# Designing a minibinder against a TlpA family protein

The target is a TlpA disulfide reductase family protein from Betaproteobacteria. Its binding site combines strands and loops that offer backbone hydrogen bonds and nonpolar side chains with a neighboring, largely polar helix.

Target sequence: MTAQNPSSPSPVASSSSGATGGAPSAARRGLLIGGGAAAVAVAAGGWTLLGAGRTQVPDVALRTLAGESLKLSDLRGKVVLVNFWATSCTTCVHEMPALAEAHKRLAGQGYETVAVAMSYDRPDYVANFAQERALPFKVAIDLDGAIAKAFDGIRATPTSFLLDKRGAIVQRYVGEPDWAQFEKTVAAELAAA

Starting binder, 85 residues: MSVEEIIKELKKYLSPNQIAYFLQSLLKDPDSPSAGKIFRRFLVKQAGKKYMPEVKKYLRKLRKLARKLSKEEIKKYIKELMKEQ

Backbone model:
Amino acid sequence: MTAQNPSSPSPVASSSSGATGGAPSAARRGLLIGGGAAAVAVAAGGWTLLGAGRTQVPDVALRTLAGESLKLSDLRGKVVLVNFWATSCTTCVHEMPALAEAHKRLAGQGYETVAVAMSYDRPDYVANFAQERALPFKVAIDLDGAIAKAFDGIRATPTSFLLDKRGAIVQRYVGEPDWAQFEKTVAAELAAA
Amino acid sequence: MSVEEIIKELKKYLSPNQIAYFLQSLLKDPDSPSAGKIFRRFLVKQAGKKYMPEVKKYLRKLRKLARKLSKEEIKKYIKELMKEQ
Repeated sequence: MTAQNPSSPSPVASSSSGATGGAPSAARRGLLIGGGAAAVAVAAGGWTLLGAGRTQVPDVALRTLAGESLKLSDLRGKVVLVNFWATSCTTCVHEMPALAEAHKRLAGQGYETVAVAMSYDRPDYVANFAQERALPFKVAIDLDGAIAKAFDGIRATPTSFLLDKRGAIVQRYVGEPDWAQFEKTVAAELAAA
Repeated sequence: MSVEEIIKELKKYLSPNQIAYFLQSLLKDPDSPSAGKIFRRFLVKQAGKKYMPEVKKYLRKLRKLARKLSKEEIKKYIKELMKEQ
């Protein structure tokens, strides 16, 4: 039973659920969540409740520089960072070594990075950058802007979205993230059921 | 050879999105020295060196024909390639 992640404003009657009730007597000390209906809901829908408040991203096509053709739904079961960048973006270029190192530490644990070059960038510049810097993750180019649109538009780069195993947004990062905190967040999502 | 025929030959070696990326690079700079070179490198890694002359030949032909096309015609080919899996 994993009642750890009800972060929705609705209280989760999951037992336990965790810790949402009053202070019952010792004989009734199972965590203060009292309803039988609540207990049933937890057993049946734990993982649903864990993701209940998160925005699901539309299932958009991701086509990589290496010629791989996939959709976001093909990445279900993994924790995914979708990073929007451009070769003309100084902050994006500056963060790439740290992003690459975080990816190397997390890859193989069920984590994936997809770096999405903005539609206004040149594909030959993107491809050259990825090869010269030996980027260790998937690189896609958003030629028609459909990827950015699926993430409700991108107003500045870098902007990244961490997706949980269901493909729902856990966290949005505008600018370079705090990498230590990012890796802790990824570890928590990897541990979730 | 028509544009369509050249694209058909390139698809033996490159995915549709890689061909679309090449065409988009030509929209931005018809004379880009790196566009063809970059995507040939992916082929060498994936399938080996023996197809390099064929891919180089057809990318040169495609660039030559693309110079005779309007931007809207090139965008149409890119759009069609992006629909393919």

The site centers on target residues R63 to S69, Y120 to E132, I141 and L143, which the binder meets mainly with helices 2 and 3. All structures and outcomes here are computed rather than measured, so real binding may differ. Each candidate is made from, and compared with, the best design so far, called the template.

## The surface around target R122 and D124

When D29Y+A35K is modeled, the complex is strongly destabilized. In the template, binder D29 forms a salt bridge with target R122, and binder A35 grazes target D124. The candidate has no reliable pose, so its contacts are unknown. Removing the acidic partner of the arginine or crowding a lysine into an alanine's space could each be responsible.

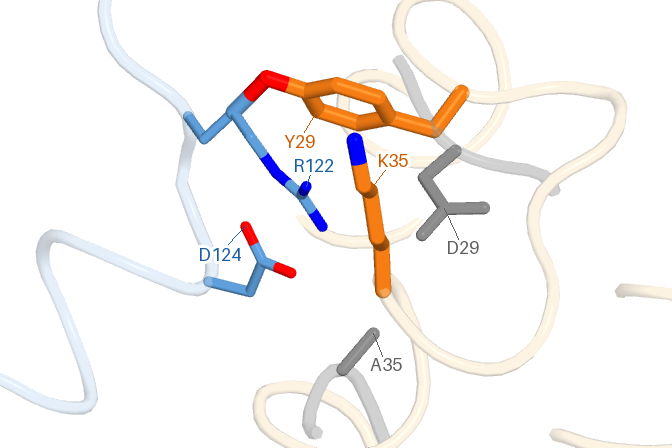
D29Y+A35K near target R122 and D124, with old side chains in gray, new ones in orange and target residues in blue. Here and below, any dashes link polar atoms that lie close in one sampled model; the text counts only contacts that most of the models share.

N17I+S34L is predicted to be an affinity-enhancing change. Binder residue 17 gives up a hydrogen bond to the backbone of target T64, keeps its packing against R63 and adds G67. Binder residue 34 trades a hydrogen bond with target D124 for packing across D124, Y125 and N128, and binder M82 picks up target D144. Broader packing seems to outweigh the lost hydrogen bonds, though neither mutation can be credited alone. This candidate becomes the template.

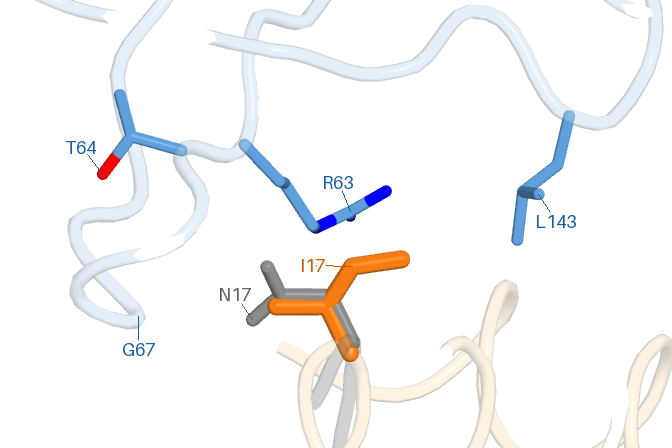
N17I beside target R63, T64, G67 and L143.

## Binder helix 3 and its surroundings

For binding to the target, I38F+M82T is expected to be harmful. Binder F38 reaches target N128 as well as A127, while T82 keeps the backbone hydrogen bond to target R63 but loses methionine's packing against L143 and D144. The ring may fit poorly against the target helix, or the lost packing may go uncompensated.

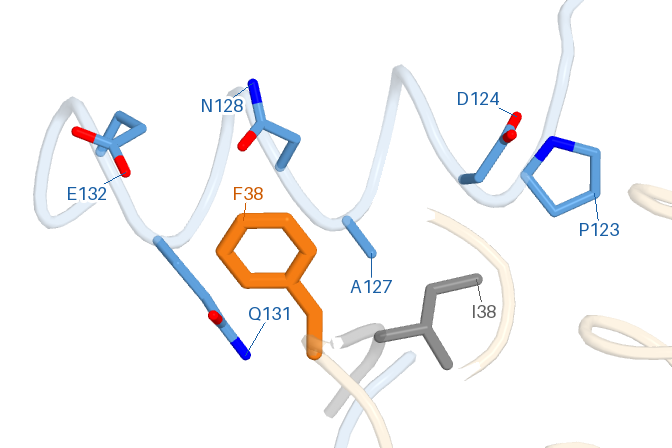
I38F with target D124, A127, N128 and Q131.

F42E+Q46G is flagged as probably looser than the template in the prediction. Binder F42 rests against target L65, whereas glutamate only brushes Q131. Glycine at binder position 46 loses a marginal contact with target A66. Giving up a hydrophobic pairing is a likely cost, and glycine may also weaken helix 3.

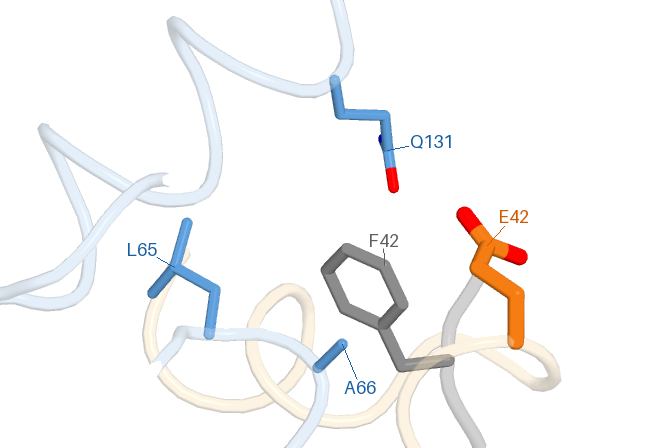
F42E near target L65, A66 and Q131.

The K28M+I38V candidate is expected to show stronger binding than the template. Binder M28 lies against target D121 as well as R122, and no longer places a positive charge beside that arginine. Binder V38, although smaller than isoleucine, extends its contacts from target A127 to D124, N128 and Q131, with a backbone hydrogen bond to Q131. The shorter side chain may let the helices settle closer. Both mutations are carried forward.

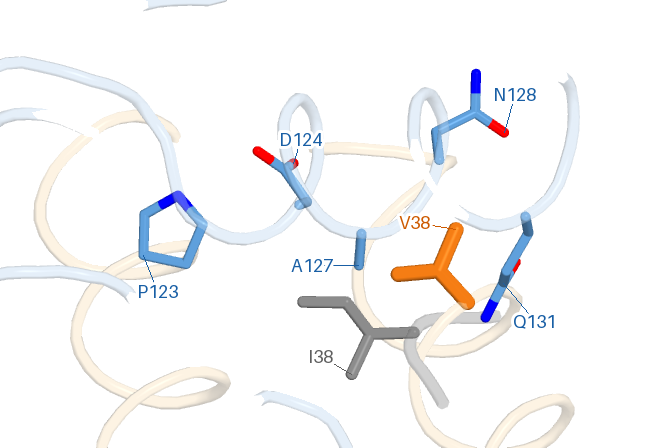
I38V against target D124, A127, N128 and Q131.

In a word, the prediction for L34P+Q85E is worse. Proline loses all of the leucine's packing against target D124, Y125 and N128, and hydrogen bonds from binder S25 and S32 disappear too, suggesting a local shift in the pose. Binder residue 85 changes little, going from faint contact with target R63 and S69 to S69 alone.

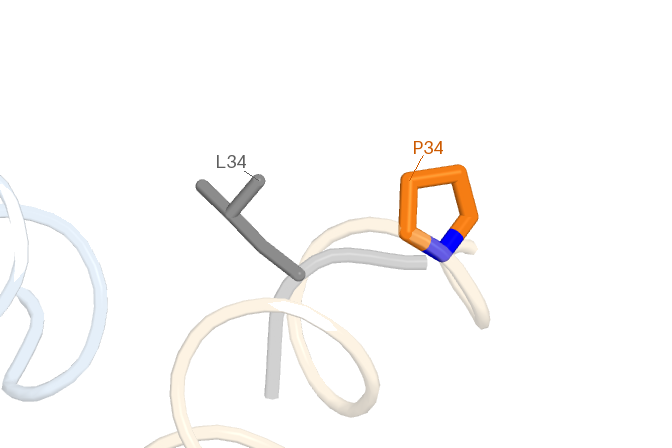
L34P, with the old binder laid onto the new pose.

When D29G+I78F is modeled, the complex is greatly destabilized, and no dependable pose emerges. Glycine cannot supply the salt bridge and packing that binder D29 gives target R122. Binder I78 only skims target L143, but a ring there might disturb the binder's own packing. Both replacements of D29 point toward a need for its charge, although each comes with another mutation.

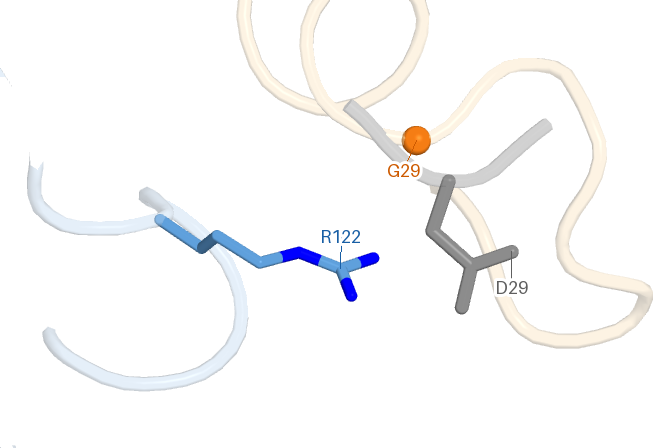
D29G beside target R122.

A35G+F39Y is computed to be an affinity-reducing change. In the template, binder A35 sits against target D124 and binder F39 against target P123, and neither replacement holds a lasting contact. Binder S32, V38 and R41 also lose interactions. A more flexible helix or a poorly accommodated hydroxyl could explain this wider loosening.

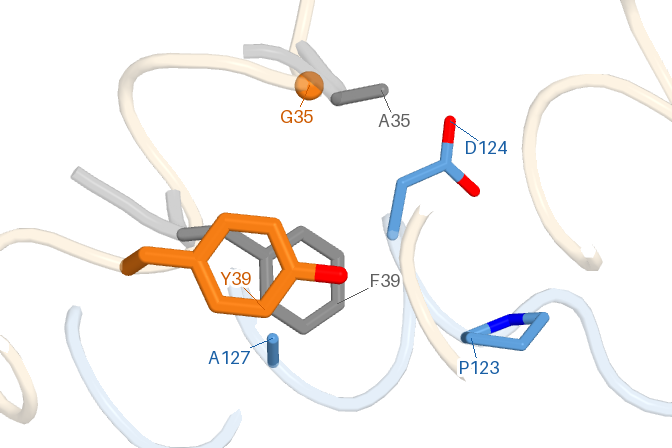
A35G+F39Y with target P123, D124 and A127.

## The edge along target R63 to S69

For binding to the target, L14F+M82V is predicted to be beneficial. Binder V82 leaves the methionine's contacts with target L143 and D144 to pack against R63 and bond to it through the backbone. Binder Q85 gains hydrogen bonds with target G67 and S69, while binder Q18 and Y21 lose theirs to target A66 and I141. Binder residue 14 has no persistent target contact before or after, so any contribution is presumably indirect. Better anchoring of the C-terminus may explain the gain, and this candidate is the new template.

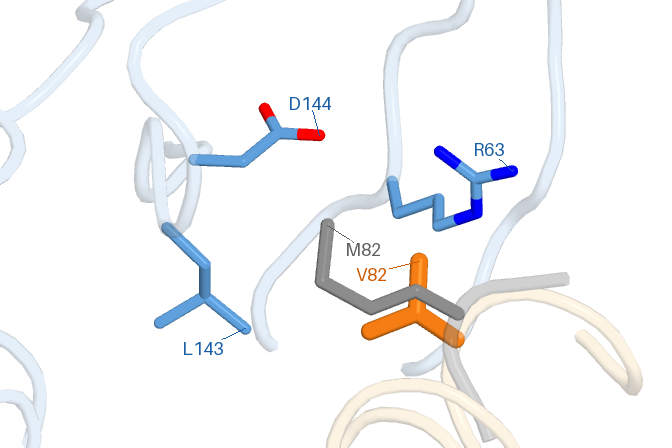
M82V near target R63, L143 and D144.

S15A+R67K is flagged as probably indistinguishable from the template in predicted binding. Binder A15 settles against target G67, which serine only grazes, and binder residue 67, in helix 4, does not engage the target in either form. The small added contact brings no evident benefit, so the template stays.

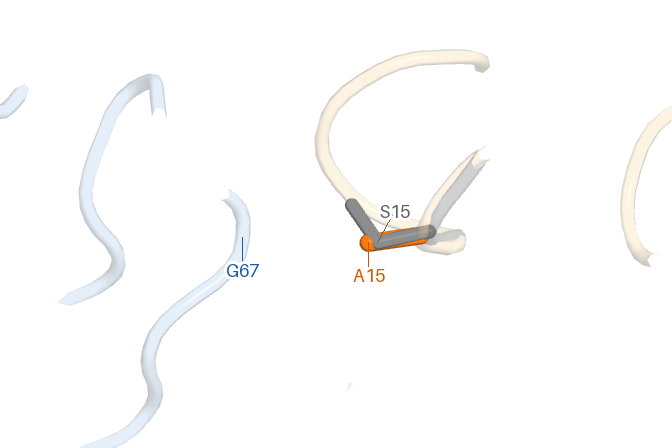
S15A beside target G67.

## Binder helix 2 and the polar rim

The Q24L+R41Q candidate is expected to show weaker binding than the template. Binder R41 hydrogen-bonds to target N128 and Q131 and forms a salt bridge with E132, whereas glutamine keeps only the packing against Q131. Binder L24 retains target P123 but loses L143. A new hydrogen bond from binder K37 to target N128 apparently does not make up the difference.

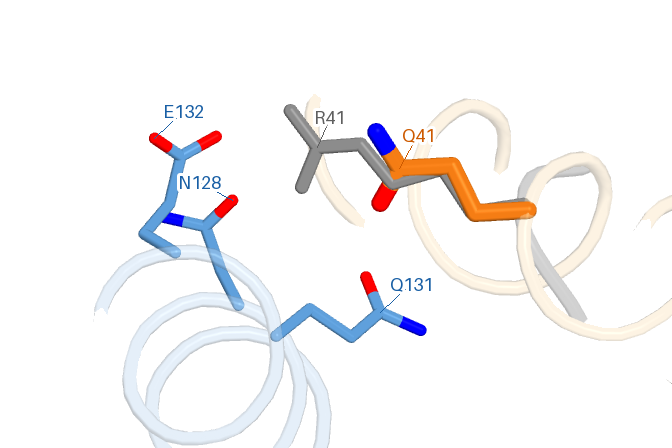
R41Q with target N128, Q131 and E132.

Summed up briefly, the prediction for Y21R+M28Q is far worse. Binder Y21 lies on target L65, P123, I141 and L143 while hydrogen-bonding to the backbone of R63, and binder M28 covers target D121 and R122. The candidate cannot be placed with confidence. A plausible cause is that charged arginine is a poor substitute for an aromatic ring on the site's main hydrophobic patch.

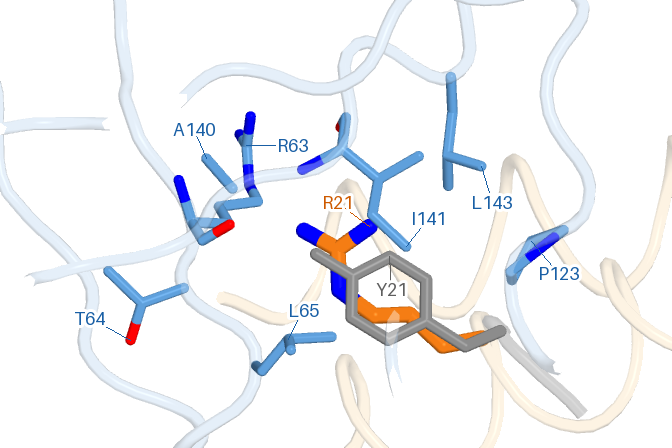
Y21R, laid onto the earlier design's pose, among target R63, L65, P123, I141 and L143.

## The target helix and the flanking contacts

When L34S+V82E is modeled, the complex is destabilized. Binder S34 recovers its hydrogen bond to target D124 at the expense of leucine's broader packing. Binder E82 keeps the backbone bond to target R63 and touches L143, but brings its negative charge close to D144. Binder Q85 also loses hydrogen bonds to target G67 and S69. Reduced packing and charge repulsion may both contribute.

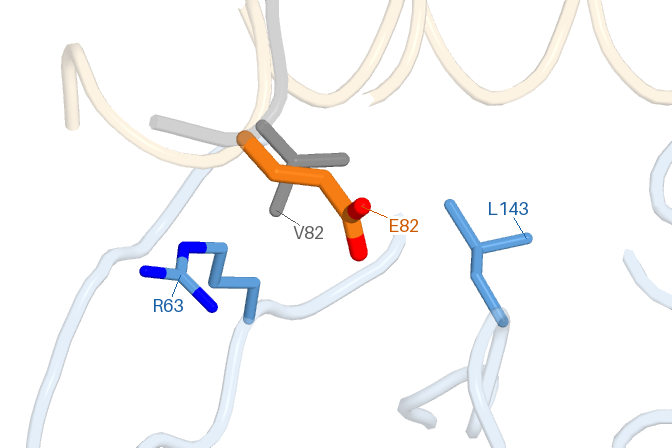
V82E near target R63 and L143.

S32R+L34H is predicted to be a strongly affinity-reducing change. In the template, binder S32 hydrogen-bonds to both target R122 and D124, next to where binder L34 meets the target helix. Neither new residue stays in contact, and binder S25 and Y21 come away from target D124 and P123, respectively. Arginine may be too large for the serine's place, and histidine may be too polar to stand in for leucine.

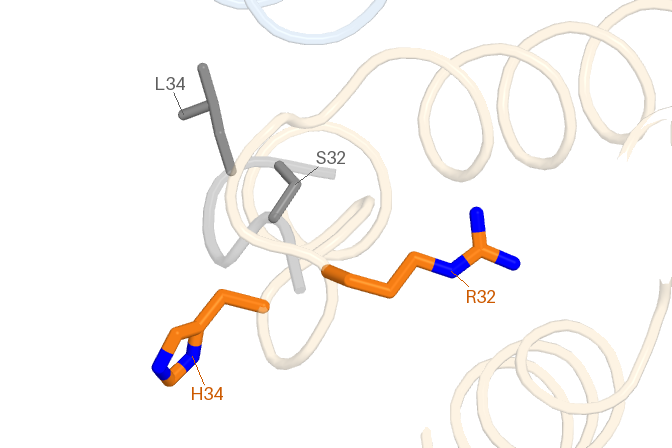
S32R+L34H, with the old binder superimposed on the new pose.

For binding to the target, I17V+A35D is expected to be very harmful. Binder V17 still rests on target R63, as isoleucine does. Binder D35 loses alanine's light touch on target D124, while binder S32 releases target R122 and binder L34 releases D124 and Y125. Since the losses cluster near position 35, repulsion between the two aspartates is a reasonable inference.

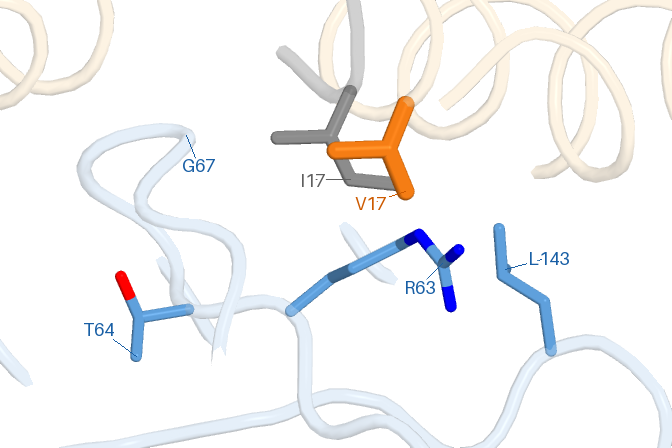
I17V beside target R63, T64, G67 and L143.

V38Y+V82E is flagged as probably looser than the template when modeled. Binder Y38 keeps target D124 and N128 but loses A127, and its backbone hydrogen bond moves from Q131 to D124. Binder E82 again approaches the like charge of target D144, and binder Q85 again loses hydrogen bonds. The result fits both a preference for a compact residue at 38 and a penalty for an acid at 82, without separating them.

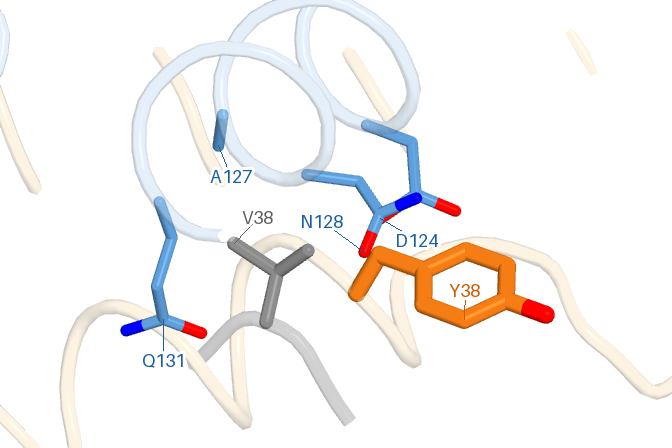
V38Y against target D124, A127, N128 and Q131.

The R41K+Q46L candidate is predicted to bind more weakly than the template. Binder K41 preserves the positive charge and the packing against target Q131, yet loses the salt bridge to E132 and the hydrogen bonds to N128 and Q131. Binder L46 drops a slight contact with target A66. Arginine's reach and its several hydrogen bond donors appear to matter beyond charge alone.

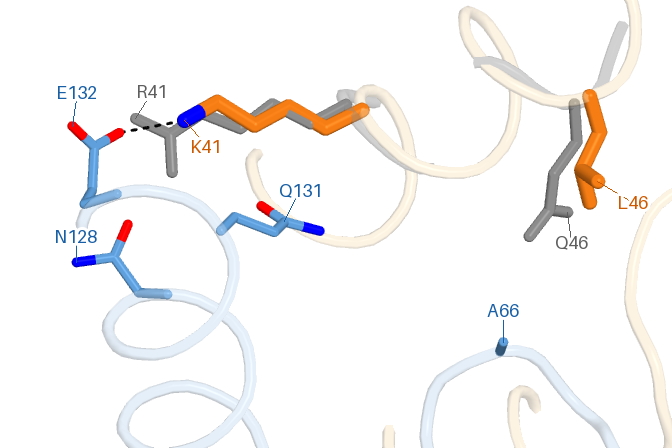
R41K+Q46L with target A66, N128, Q131 and E132.

## The whole interface

The best design overall carries L14F+N17I+K28M+S34L+I38V+M82V. It is predicted to bind far better than the starting binder, and its interface is modeled with confidence.

Final binder: MSVEEIIKELKKYFSPIQIAYFLQSLLMDPDSPLAGKVFRRFLVKQAGKKYMPEVKKYLRKLRKLARKLSKEEIKKYIKELVKEQ

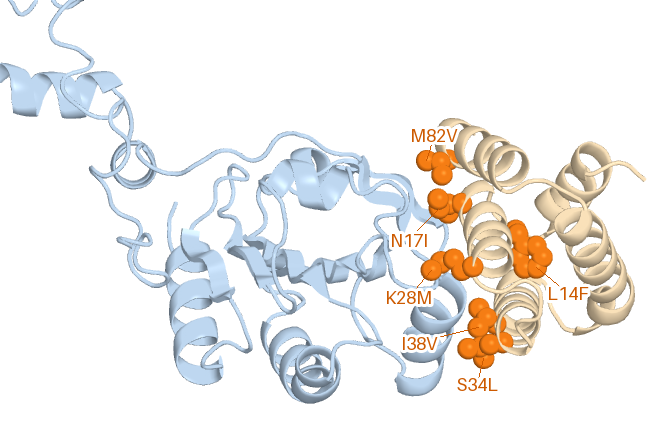
The final complex, with the target in pale blue, the binder in pale orange and side chains that differ from the start as orange spheres.

Because the mutations come in pairs, preferences at single positions are inferences. The predictions favor aromatic binder residues on the target's nonpolar patch, with Y21 over L65, P123, I141 and L143, and F42 over L65 and A127. Around them, they favor aliphatic side chains: binder I17 and V82 against target R63, M28 against D121 and R122, and L34 and a compact V38 along the target helix. Even charged target residues can thus serve as packing surfaces.

The favored polar contacts are specific. Binder D29 pairs with target R122, a small S32 bridges R122 and D124, and R41 reaches N128, Q131 and E132. Binder Q18, S25 and Q85 add hydrogen bonds to the target backbone.

On the binder, the predictions favor keeping alanine at 35 and avoiding aromatic rings at 38, proline or polar residues at 34, and arginine at 21 or 32. They also weigh against replacing D29 or R41, and against placing an acid at 42, by target L65, or at 35 or 82, near target D124 and D144.